# Substitutions in a minibinder against a short-chain dehydrogenase

The target was a short-chain dehydrogenase from Actinomycetes.

Target sequence: MEPRTIVITGASSGIGEAAARTLAQTGDTIVVVGRSEQRTRAVAEDIGADYFLADFTRLDEVRELALALRIKYPRIDVLANNAGGIMGRRELTPDGFEKTLQVNHLAPFLLTRLLHDVLVASQARIINTSSVAHRLFGRLDIDDLDAAGKYSANRAYGNAKLANILFTKELHRRFAGTGLTTAAFHPGGVATNFSAGSTSFMRFAYGSSGARSYMLTPAQGAQTLVWLAIGEPGLDWESGGYFAKRKPARASRQANDVELARELWLRSEQMLAHWLPDPSSTGE

Starting binder sequence: MEFYIIKRDGKYYLADDDSAYTVEELLRKFGLNLSLEELRRLVEERLEENGNEENEDGNEITEEEEIQYMFWYLFDLFDQQKRRRRR

The two are predicted to dock like this:
């Protein structure tokens, strides 16, 4: 039986690292992607994975990543778009987009689109990490994706995580007939950078024992990602779905807005026109 | 720094490797003049505004889910307070 190739972004820490470590036990080729060379290489060496570096605040690096993956892997069976987080105050990247939107949505959108032909040929599954925050803070305004009007870190994050679900569902609607399958999920109570940069006053030992009970550890938060990566679409889970706790979950009301998903796709293509191939040459 | 929610002795905490705080403890530490019940009400109102009164199973929001939302909302309020205090 031929091993699969599993690409995980955001795999140098947290849920992505935990998923990579679990999936390494399957005998598949694991490819970890991160921003920090030291952390990414350390994970890769520990588990016998290949690694790549990309800073998602720089879309040229996303293009370089896509090219490097295409050159090295004739097939990609799983693409887990897990890189992301809350970016804090409103900041434009060097590419001119709001940083949270770019890192959490535009970059994985671009990566997925640049790998489209490889993913189709592989009958790949595309897994996008969302968050419960999309239900609380996600209220996407298609006319102000960069949040130039009002901004808060949590609203930007919630919108980007809602965009991950909209992207998942739109991918399914456009490409399920090609054999591609898609899923979005949230890891539960695992908090990835709730309040980046504000942690110094929260550094107290709590309780006297070293024993802890977790609602979710990174390994537990990674369980749904692992389940989507190992399971069989159409048997274990249905393409285009949103999942938590290894079962279907209801997303927010906007996540089910088909027209919003279509419009977000078109706007994302427009924003990314410089980095995407010429539409007349895609064969789609 | 990564944070996660843990449950210990029937209480929920926002934790990292070094520390853990309940919602009430964070409200005090951040100087947010809100009761736990007021924060809960703000979370419920936001979810209603977004059309998300039912949880991901189609049922009432569970205690665990509400606590998650309360930690998220609390940090949003703190971020707003931080911006007002800067000079």
């Amino acid at each position: 039986m031929e091993p699969r190739t599993i690409v995980i972004t955001g795999a140098s820490s947290g849920i992505g690292e935990a998923a990579a470590r679990t999936l390494a036990q399957t005998g598949d080729t694991i490819v970890v992607v991160g921003r920090s060379e030291q952390r990414t290489r350390a994970v890769a060496e520990d588990i016998g994975a290949d690694y790549f570096l990309a800073d998602f605040t720089r879309l040229d690096e996303v293009r370089e990543l896509a090219l490097a993956l295409r050159i090295k892997y004739p097939r990609i069976d799983v693409l887990a778009n897990n890189a992301g987080g809350i970016m804090g105050r409103r900041e434009l990247t060097p590419d001119g987009f709001e940083k949270t939107l770019q890192v959490n949505h535009l970059a994985p959108f671009l990566l997925t689109r640049l790998l489209h032909d490889v993913l189709v040929a592989s009958q790949a599954r595309i897994i996008n990490t969302s968050s419960v925050a999309h239900r609380l803070f996600g209220r996407l305004d298609i006319d102000d994706l960069d949040a130039a009007g009002k901004y808060s870190a949590n609203r930007a994050y919630g919108n980007a995580k809602l965009a991950n679900i909209l992207f998942t569902k739109e991918l399914h609607r456009r490409f399920a007939g090609t054999g591609l399958t898609t899923a979005a999920f949230h890891p539960g109570g695992v908090a990835t950078n709730f309040s980046a940069g504000s942690t110094s006053f929260m550094r107290f030992a709590y309780g006297s024992s070293g024993a802890r009970s977790y609602m979710l550890t990174p390994a537990q938060g990674a369980q749904t990602l692992v389940w989507l990566a190992i399971g069989e679409p159409g048997l274990d889970w249905e393409s285009g779905g949103y999942f938590a706790k290894r079962k279907p979950a209801r997303a927010s009301r906007q996540a089910n807005d088909v027209e919003l998903a279509r419009e977000l796709w078109l706007r994302s293509e427009q924003m990314l026109a410089h980095w995407l191939p010429d539409p007349s040459s895609t064969g789609e | 720094m990564e944070f996660y929610i843990i449950k210990r002795d029937g209480k929920y905490y926002l934790a990292d490797d070094d520390s853990a705080y309940t919602v009430e403890e964070l409200l005090r530490k951040f100087g947010l003049n809100l009761s736990l019940e007021e924060l809960r009400r703000l979370v419920e109102e936001r979810l209603e505004e977004n059309g998300n009164e039912e949880n991901e199973d189609g049922n009432e929001i569970t205690e665990e889910e509400e606590i998650q939302y309360m930690f998220w909302y609390l940090f949003d309020l703190f971020d707003q307070q931080k911006r007002r205090r800067r000079r």

All structures and binding effects described here were computed, not measured.

## 1. Arg8Val

Binder Arg8, in the first strand, only grazed target Tyr206, Gly207 and Ser208. Replacing it with valine was predicted to be deleterious, so the starting design remained the baseline. Valine met target Ala211, but the binder moved and its Glu56 and Asp76 lost packing against target Arg250 and Asn154, respectively. Those distant losses may have outweighed the local gain.

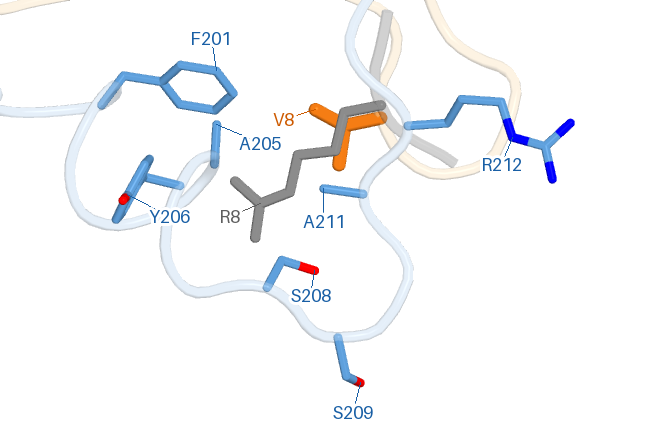
Arg8Val near target Tyr206, Ser208 and Ala211, with the old side chain gray, the new one orange and target residues blue. Only one of the repeated predictions is pictured each time, with dashes for its possible hydrogen bonds; the text counts only contacts that most of the models share.

## 2. Phe75Met

In the binder's third helix, Phe75 rested against target Phe194. Methionine here was predicted to be neutral and was not kept. It gave up that contact and merely brushed target Asn154, suggesting that the aromatic pairing was not essential.

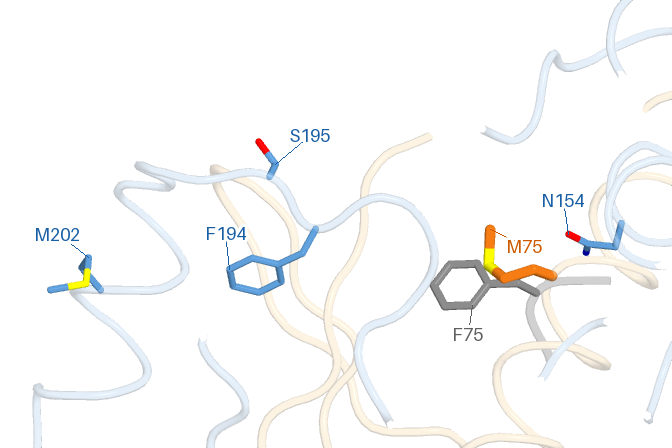
Phe75Met with target Asn154 and Phe194.

## 3. Ile5Met

Binder Ile5, in the first strand, lay against target Met215 and shared a backbone hydrogen bond with it. The substitution was predicted to be beneficial and became the baseline. Methionine itself touched target Ser213, Tyr214 and Met215 only lightly. However, the binder repositioned, gaining hydrogen bonds from its Arg46 to the target's Phe137 backbone and from its Asn52 to target Arg135 and Ser252. The benefit probably arose there.

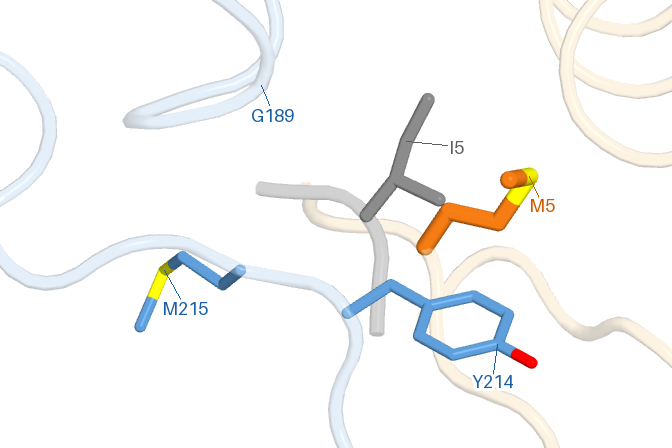
Ile5Met beside target Tyr214 and Met215.

## 4. Met1Tyr

The binder's N-terminal Met1 leaned on target Arg203. A tyrosine was predicted to be deleterious and was dropped. The ring settled against target Ser195, and in the altered pose binder Phe75 left target Phe201. The stiffer side chain may have favored a poorer placement.

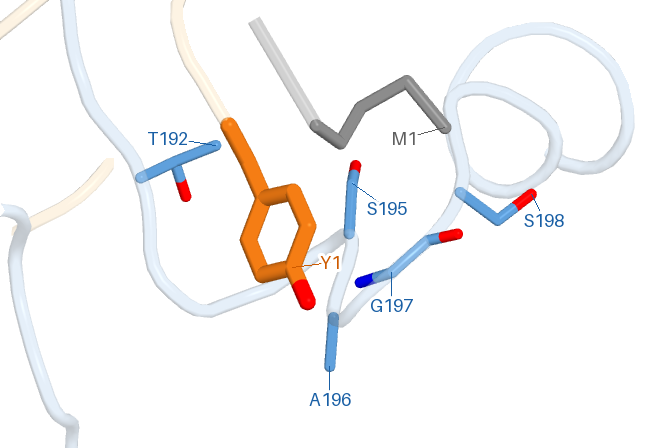
Met1Tyr near target Thr192 and Ser195, with the old binder laid onto the new pose.

## 5. Phe30Glu

Phe30, in the binder's first helix, made marginal contact with target Phe201. Glutamate was predicted to be deleterious, leaving the baseline unchanged. It found no lasting partner, and binder Arg46 lost its hydrogen bonds to the backbone of target Leu136 and Phe137. A carboxylate is probably a poor neighbor for this aromatic part of the target.

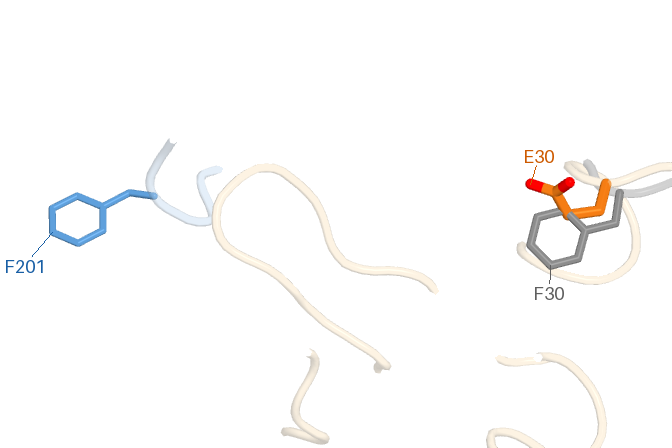
Phe30Glu beside target Phe201.

## 6. Lys7Glu + Trp72Met + Arg83Gln

Lys7, in the binder's first strand, contacted target Tyr214. In its third helix, Trp72 sat against target Val132, Ala133, Phe137 and Phe194, while Arg83 hydrogen-bonded to the target's Tyr151 backbone. Together the substitutions were predicted to be beneficial, and all three entered the baseline.

Met72 retained target Val132, Ala133 and Phe137, trading Phe194 for Leu136 and Val190. Binder Glu7 and Gln83 made only faint contacts. Flexible methionine may fit this hydrophobic patch better than a rigid indole, but the candidate did not isolate any one substitution.

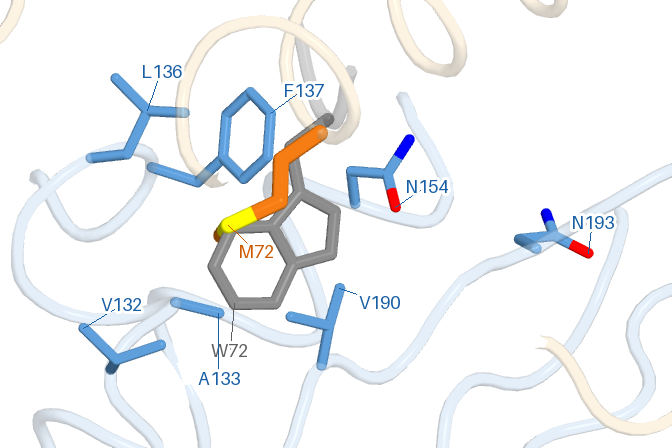
Trp72Met among target Val132, Ala133, Leu136, Phe137 and Val190.

## 7. Gly51Leu

Gly51, in the loop after the binder's second helix, skimmed target Arg253. The prediction for leucine was strongly deleterious, and glycine stayed. Leucine reached target Arg250, but the flanking binder residues Asn50 and Asn52 lost hydrogen bonds to the backbone of target Leu136 and Arg135, respectively. The loop may need glycine's small size or conformational freedom to position them.

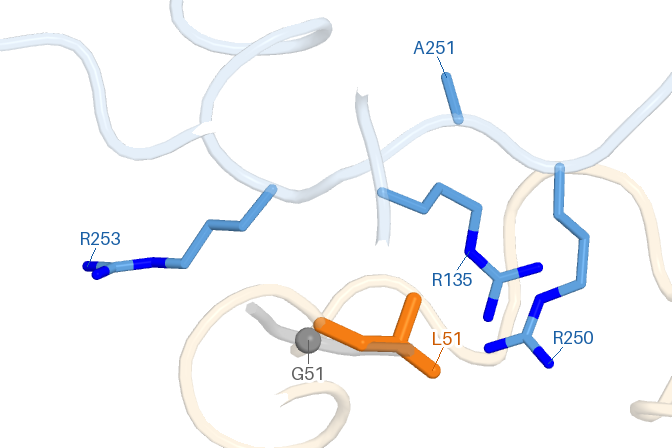
Gly51Leu near target Arg135, Arg250 and Arg253.

## 8. Asp76Tyr

From the binder's third helix, Asp76 contacted target Phe137 and Asn154, hydrogen-bonded to Ser152 and formed a salt bridge with Arg155. Tyrosine was predicted to be deleterious and was discarded. It lay against target Phe137, Ser152 and Asn154 but made neither the hydrogen bond nor the salt bridge. This polar, positively charged spot seems better served by a small acid.

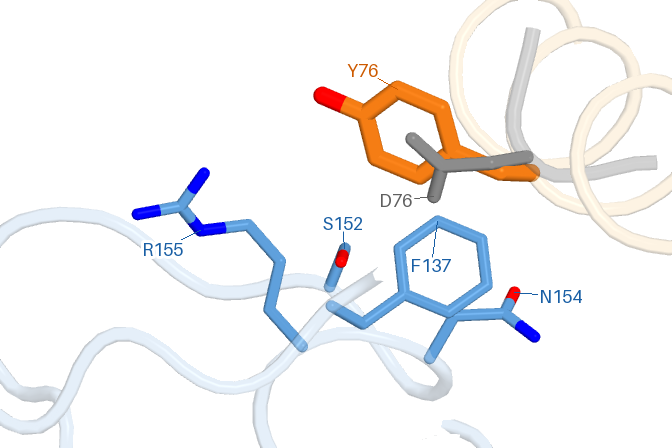
Asp76Tyr with target Phe137, Ser152, Asn154 and Arg155.

## 9. Met5Ile + Glu7Lys + Ser19Asn

This candidate restored two starting residues in the binder's first strand and altered its third strand. Met5 had been loosely near target Met202 and Tyr214, Glu7 had grazed target Ala211 and Arg212, and Ser19 had no consistent partner. The combination was predicted to be deleterious and was not adopted.

Binder Ile5 met target Val190, Lys7 returned to target Tyr214, and Asn19 stayed unengaged. Meanwhile, binder Arg46, Asn50 and Asn52 lost hydrogen bonds. The result was consistent with the earlier benefit of Met5, though the three effects could not be separated.

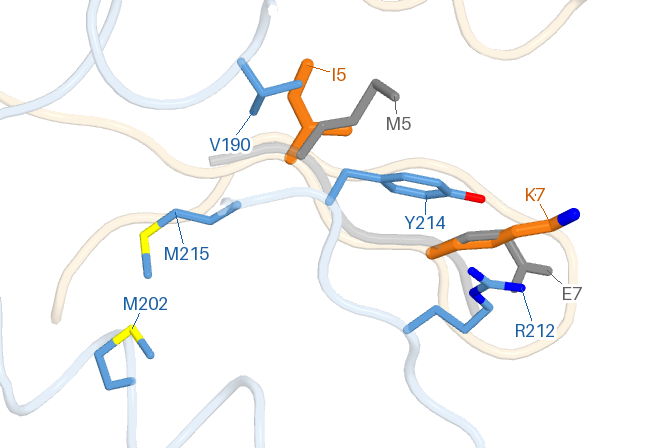
Met5Ile and Glu7Lys near target Val190, Met202, Arg212 and Tyr214.

## 10. Glu64Gln

Glu64, in the binder's third helix, had no persistent contact with the target. Its amide counterpart was predicted to be neutral, so the baseline stood. Glutamine reached target Tyr214, as did binder Met5, but these additions apparently counted for little.

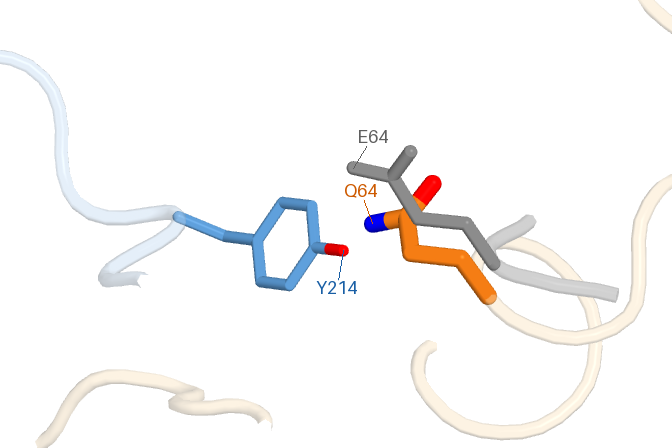
Glu64Gln beside target Tyr214.

## 11. Asp79Glu

Further along that helix, binder Asp79 sat at the fringe of target Ser152 and Ala153. Lengthening it to glutamate was predicted to be neutral, and aspartate was retained. Glutamate contacted target Ser152 and hydrogen-bonded to the Ala153 backbone, while binder Met72 lost target Val132. The gains and the loss may have canceled.

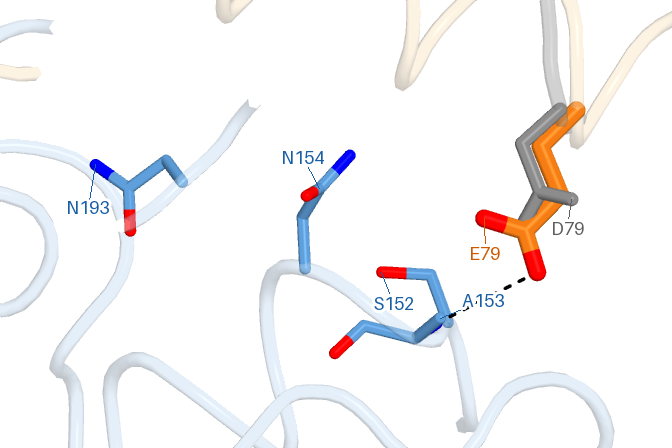
Asp79Glu near target Ser152, Ala153 and Asn154.

## 12. Asn55Gln

Binder Asn55, in the loop preceding the third helix, lightly touched target Arg135 and Arg250. This conservative substitution was predicted to be strongly deleterious and was rejected. Glutamine held no stable contact, the binder's N-terminus formed backbone hydrogen bonds with target Val190 and Thr192, and binder Arg46 lost its bond to target Leu136. Asparagine may help shape the loop, since its own contacts hardly explain so large an effect.

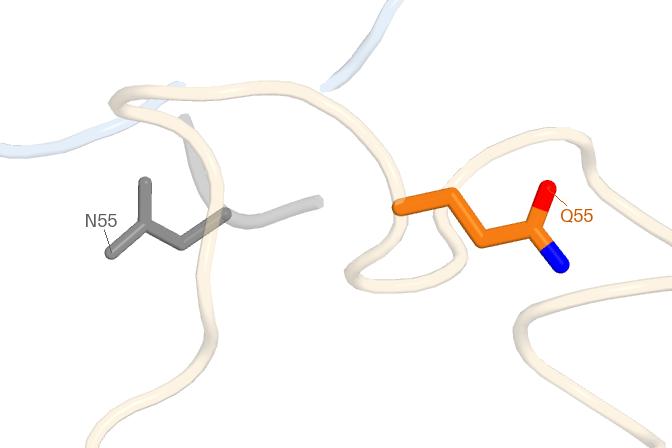
Asn55Gln, with the old binder laid onto the new pose and no target residue near enough to draw.

## 13. Arg8Glu + Arg46Gln + Glu49Ala

Binder Arg8 rested on target Ala211. In the binder's second helix, Arg46 lay against target Leu136 and hydrogen-bonded to the Leu136 and Phe137 backbone, despite nearby positive charges on target Arg139 and Arg155. Binder Glu49 formed a salt bridge with target Arg139 and a backbone hydrogen bond with target Arg253. The trio was predicted to be strongly deleterious, and none was carried forward.

Gln46 kept target Leu136 but lost the Phe137 bond, Ala49 could not form the salt bridge, and Glu8 made only slight contact. Any relief of charge repulsion was apparently outweighed, although no single substitution could be blamed.

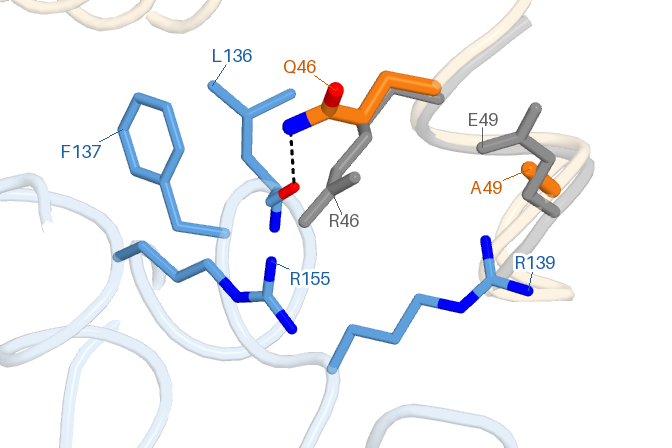
Arg46Gln and Glu49Ala with target Leu136, Phe137, Arg139 and Arg155.

## 14. Arg46His + Leu47Thr + Asn50Phe

All three positions lay in the binder's second helix. Arg46 bonded to the backbone of target Leu136 and Phe137, Leu47 nestled against target Leu136, and Asn50 hydrogen-bonded to the backbone of target Arg135, Leu136 and Arg253. A strongly deleterious effect was predicted, and the baseline was kept. The complex could not be modeled reliably, so no new contacts could be assigned. Phenylalanine cannot make asparagine's side-chain hydrogen bonds, which is one possible contributor.

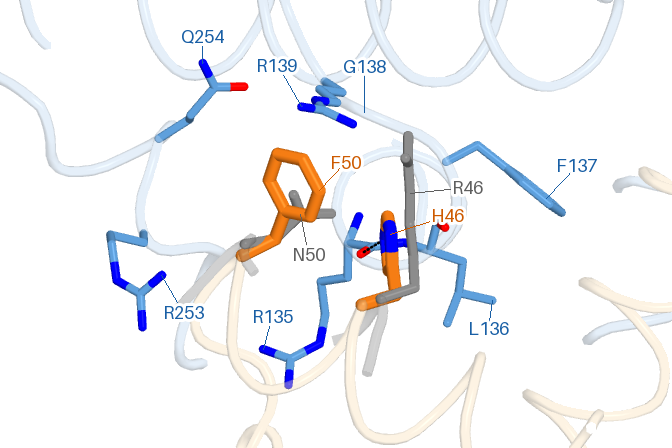
Asn50Phe and Arg46His near target Arg135, Leu136, Phe137 and Arg253.

## 15. Phe3Asn

Near the binder's N-terminus, Phe3 brushed target Ser200, Phe201 and Met202. Asparagine was predicted to be deleterious and was set aside. It hydrogen-bonded to target Thr192 and, backbone to backbone, to Val190. However, binder Arg46 and Glu49 lost their bonds to target Leu136 and Arg253, respectively. The new attachment may have drawn the binder away from more valuable ones.

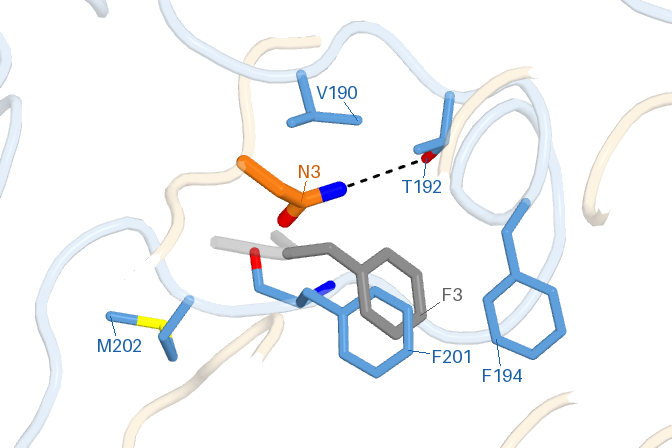
Phe3Asn near target Val190, Thr192, Phe201 and Met202.

## 16. Ala20Asp

Ala20, in the binder's third strand, had no regular target partner. Aspartate was predicted to be deleterious and was not retained. It also made no lasting contact, but the binder moved and its Asp76 lost the salt bridge to target Arg155. The effect was probably indirect, and the contacts did not reveal its cause.

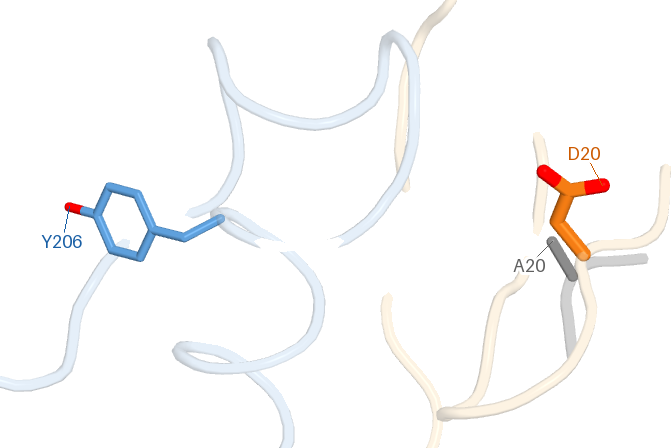
Ala20Asp near target Tyr206.

## The final design and what the target favors

The best design was candidate 6, carrying Ile5Met + Lys7Glu + Trp72Met + Arg83Gln. It was predicted to be a large improvement on the start, with a confidently modeled interface.

Final binder sequence: MEFYMIERDGKYYLADDDSAYTVEELLRKFGLNLSLEELRRLVEERLEENGNEENEDGNEITEEEEIQYMFMYLFDLFDQQKQRRRR

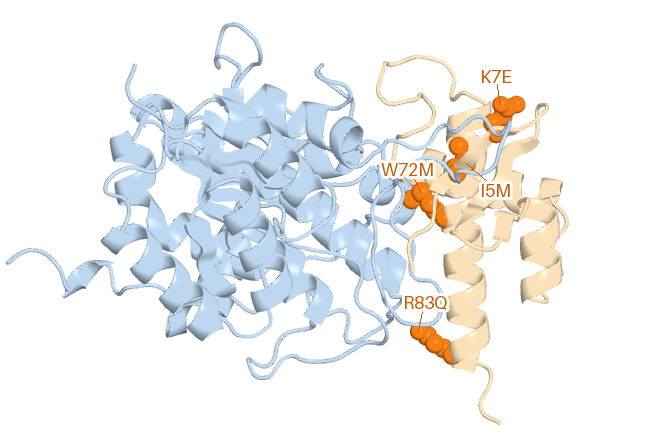
The final complex, with the target pale blue, the binder pale orange and side chains that differ from the start as orange spheres.

The predictions favored hydrophobic side chains against target Val132, Ala133, Leu136, Phe137 and Val190, a patch covered by binder Leu47, Tyr69, Met72 and Tyr73. Beside it, they favored hydrogen-bond donors for the backbone of target Arg135, Leu136 and Phe137, supplied by binder Arg46, Asn50 and Asn52.

Acids complemented the surrounding positive charges: binder Glu49, Glu54, Asp57 and Asp76 paired with target Arg139, Arg250, Lys247 and Arg155, respectively. Of these, only Asp76 was tested alone. Methionine was preferred to isoleucine at binder position 5, and Gly51 and Asn55 appeared to support the loop, whereas positions 64, 75 and 79 tolerated the conservative substitutions tried.

The predictions disfavored extra bulk at binder positions 51, 55 and 76, acids at 20 and 30, and replacing Met1, Phe3 or Arg8 with the residues tested. Above all, they argued against new peripheral contacts that came at the expense of the hydrogen bonds around target Arg135 to Phe137.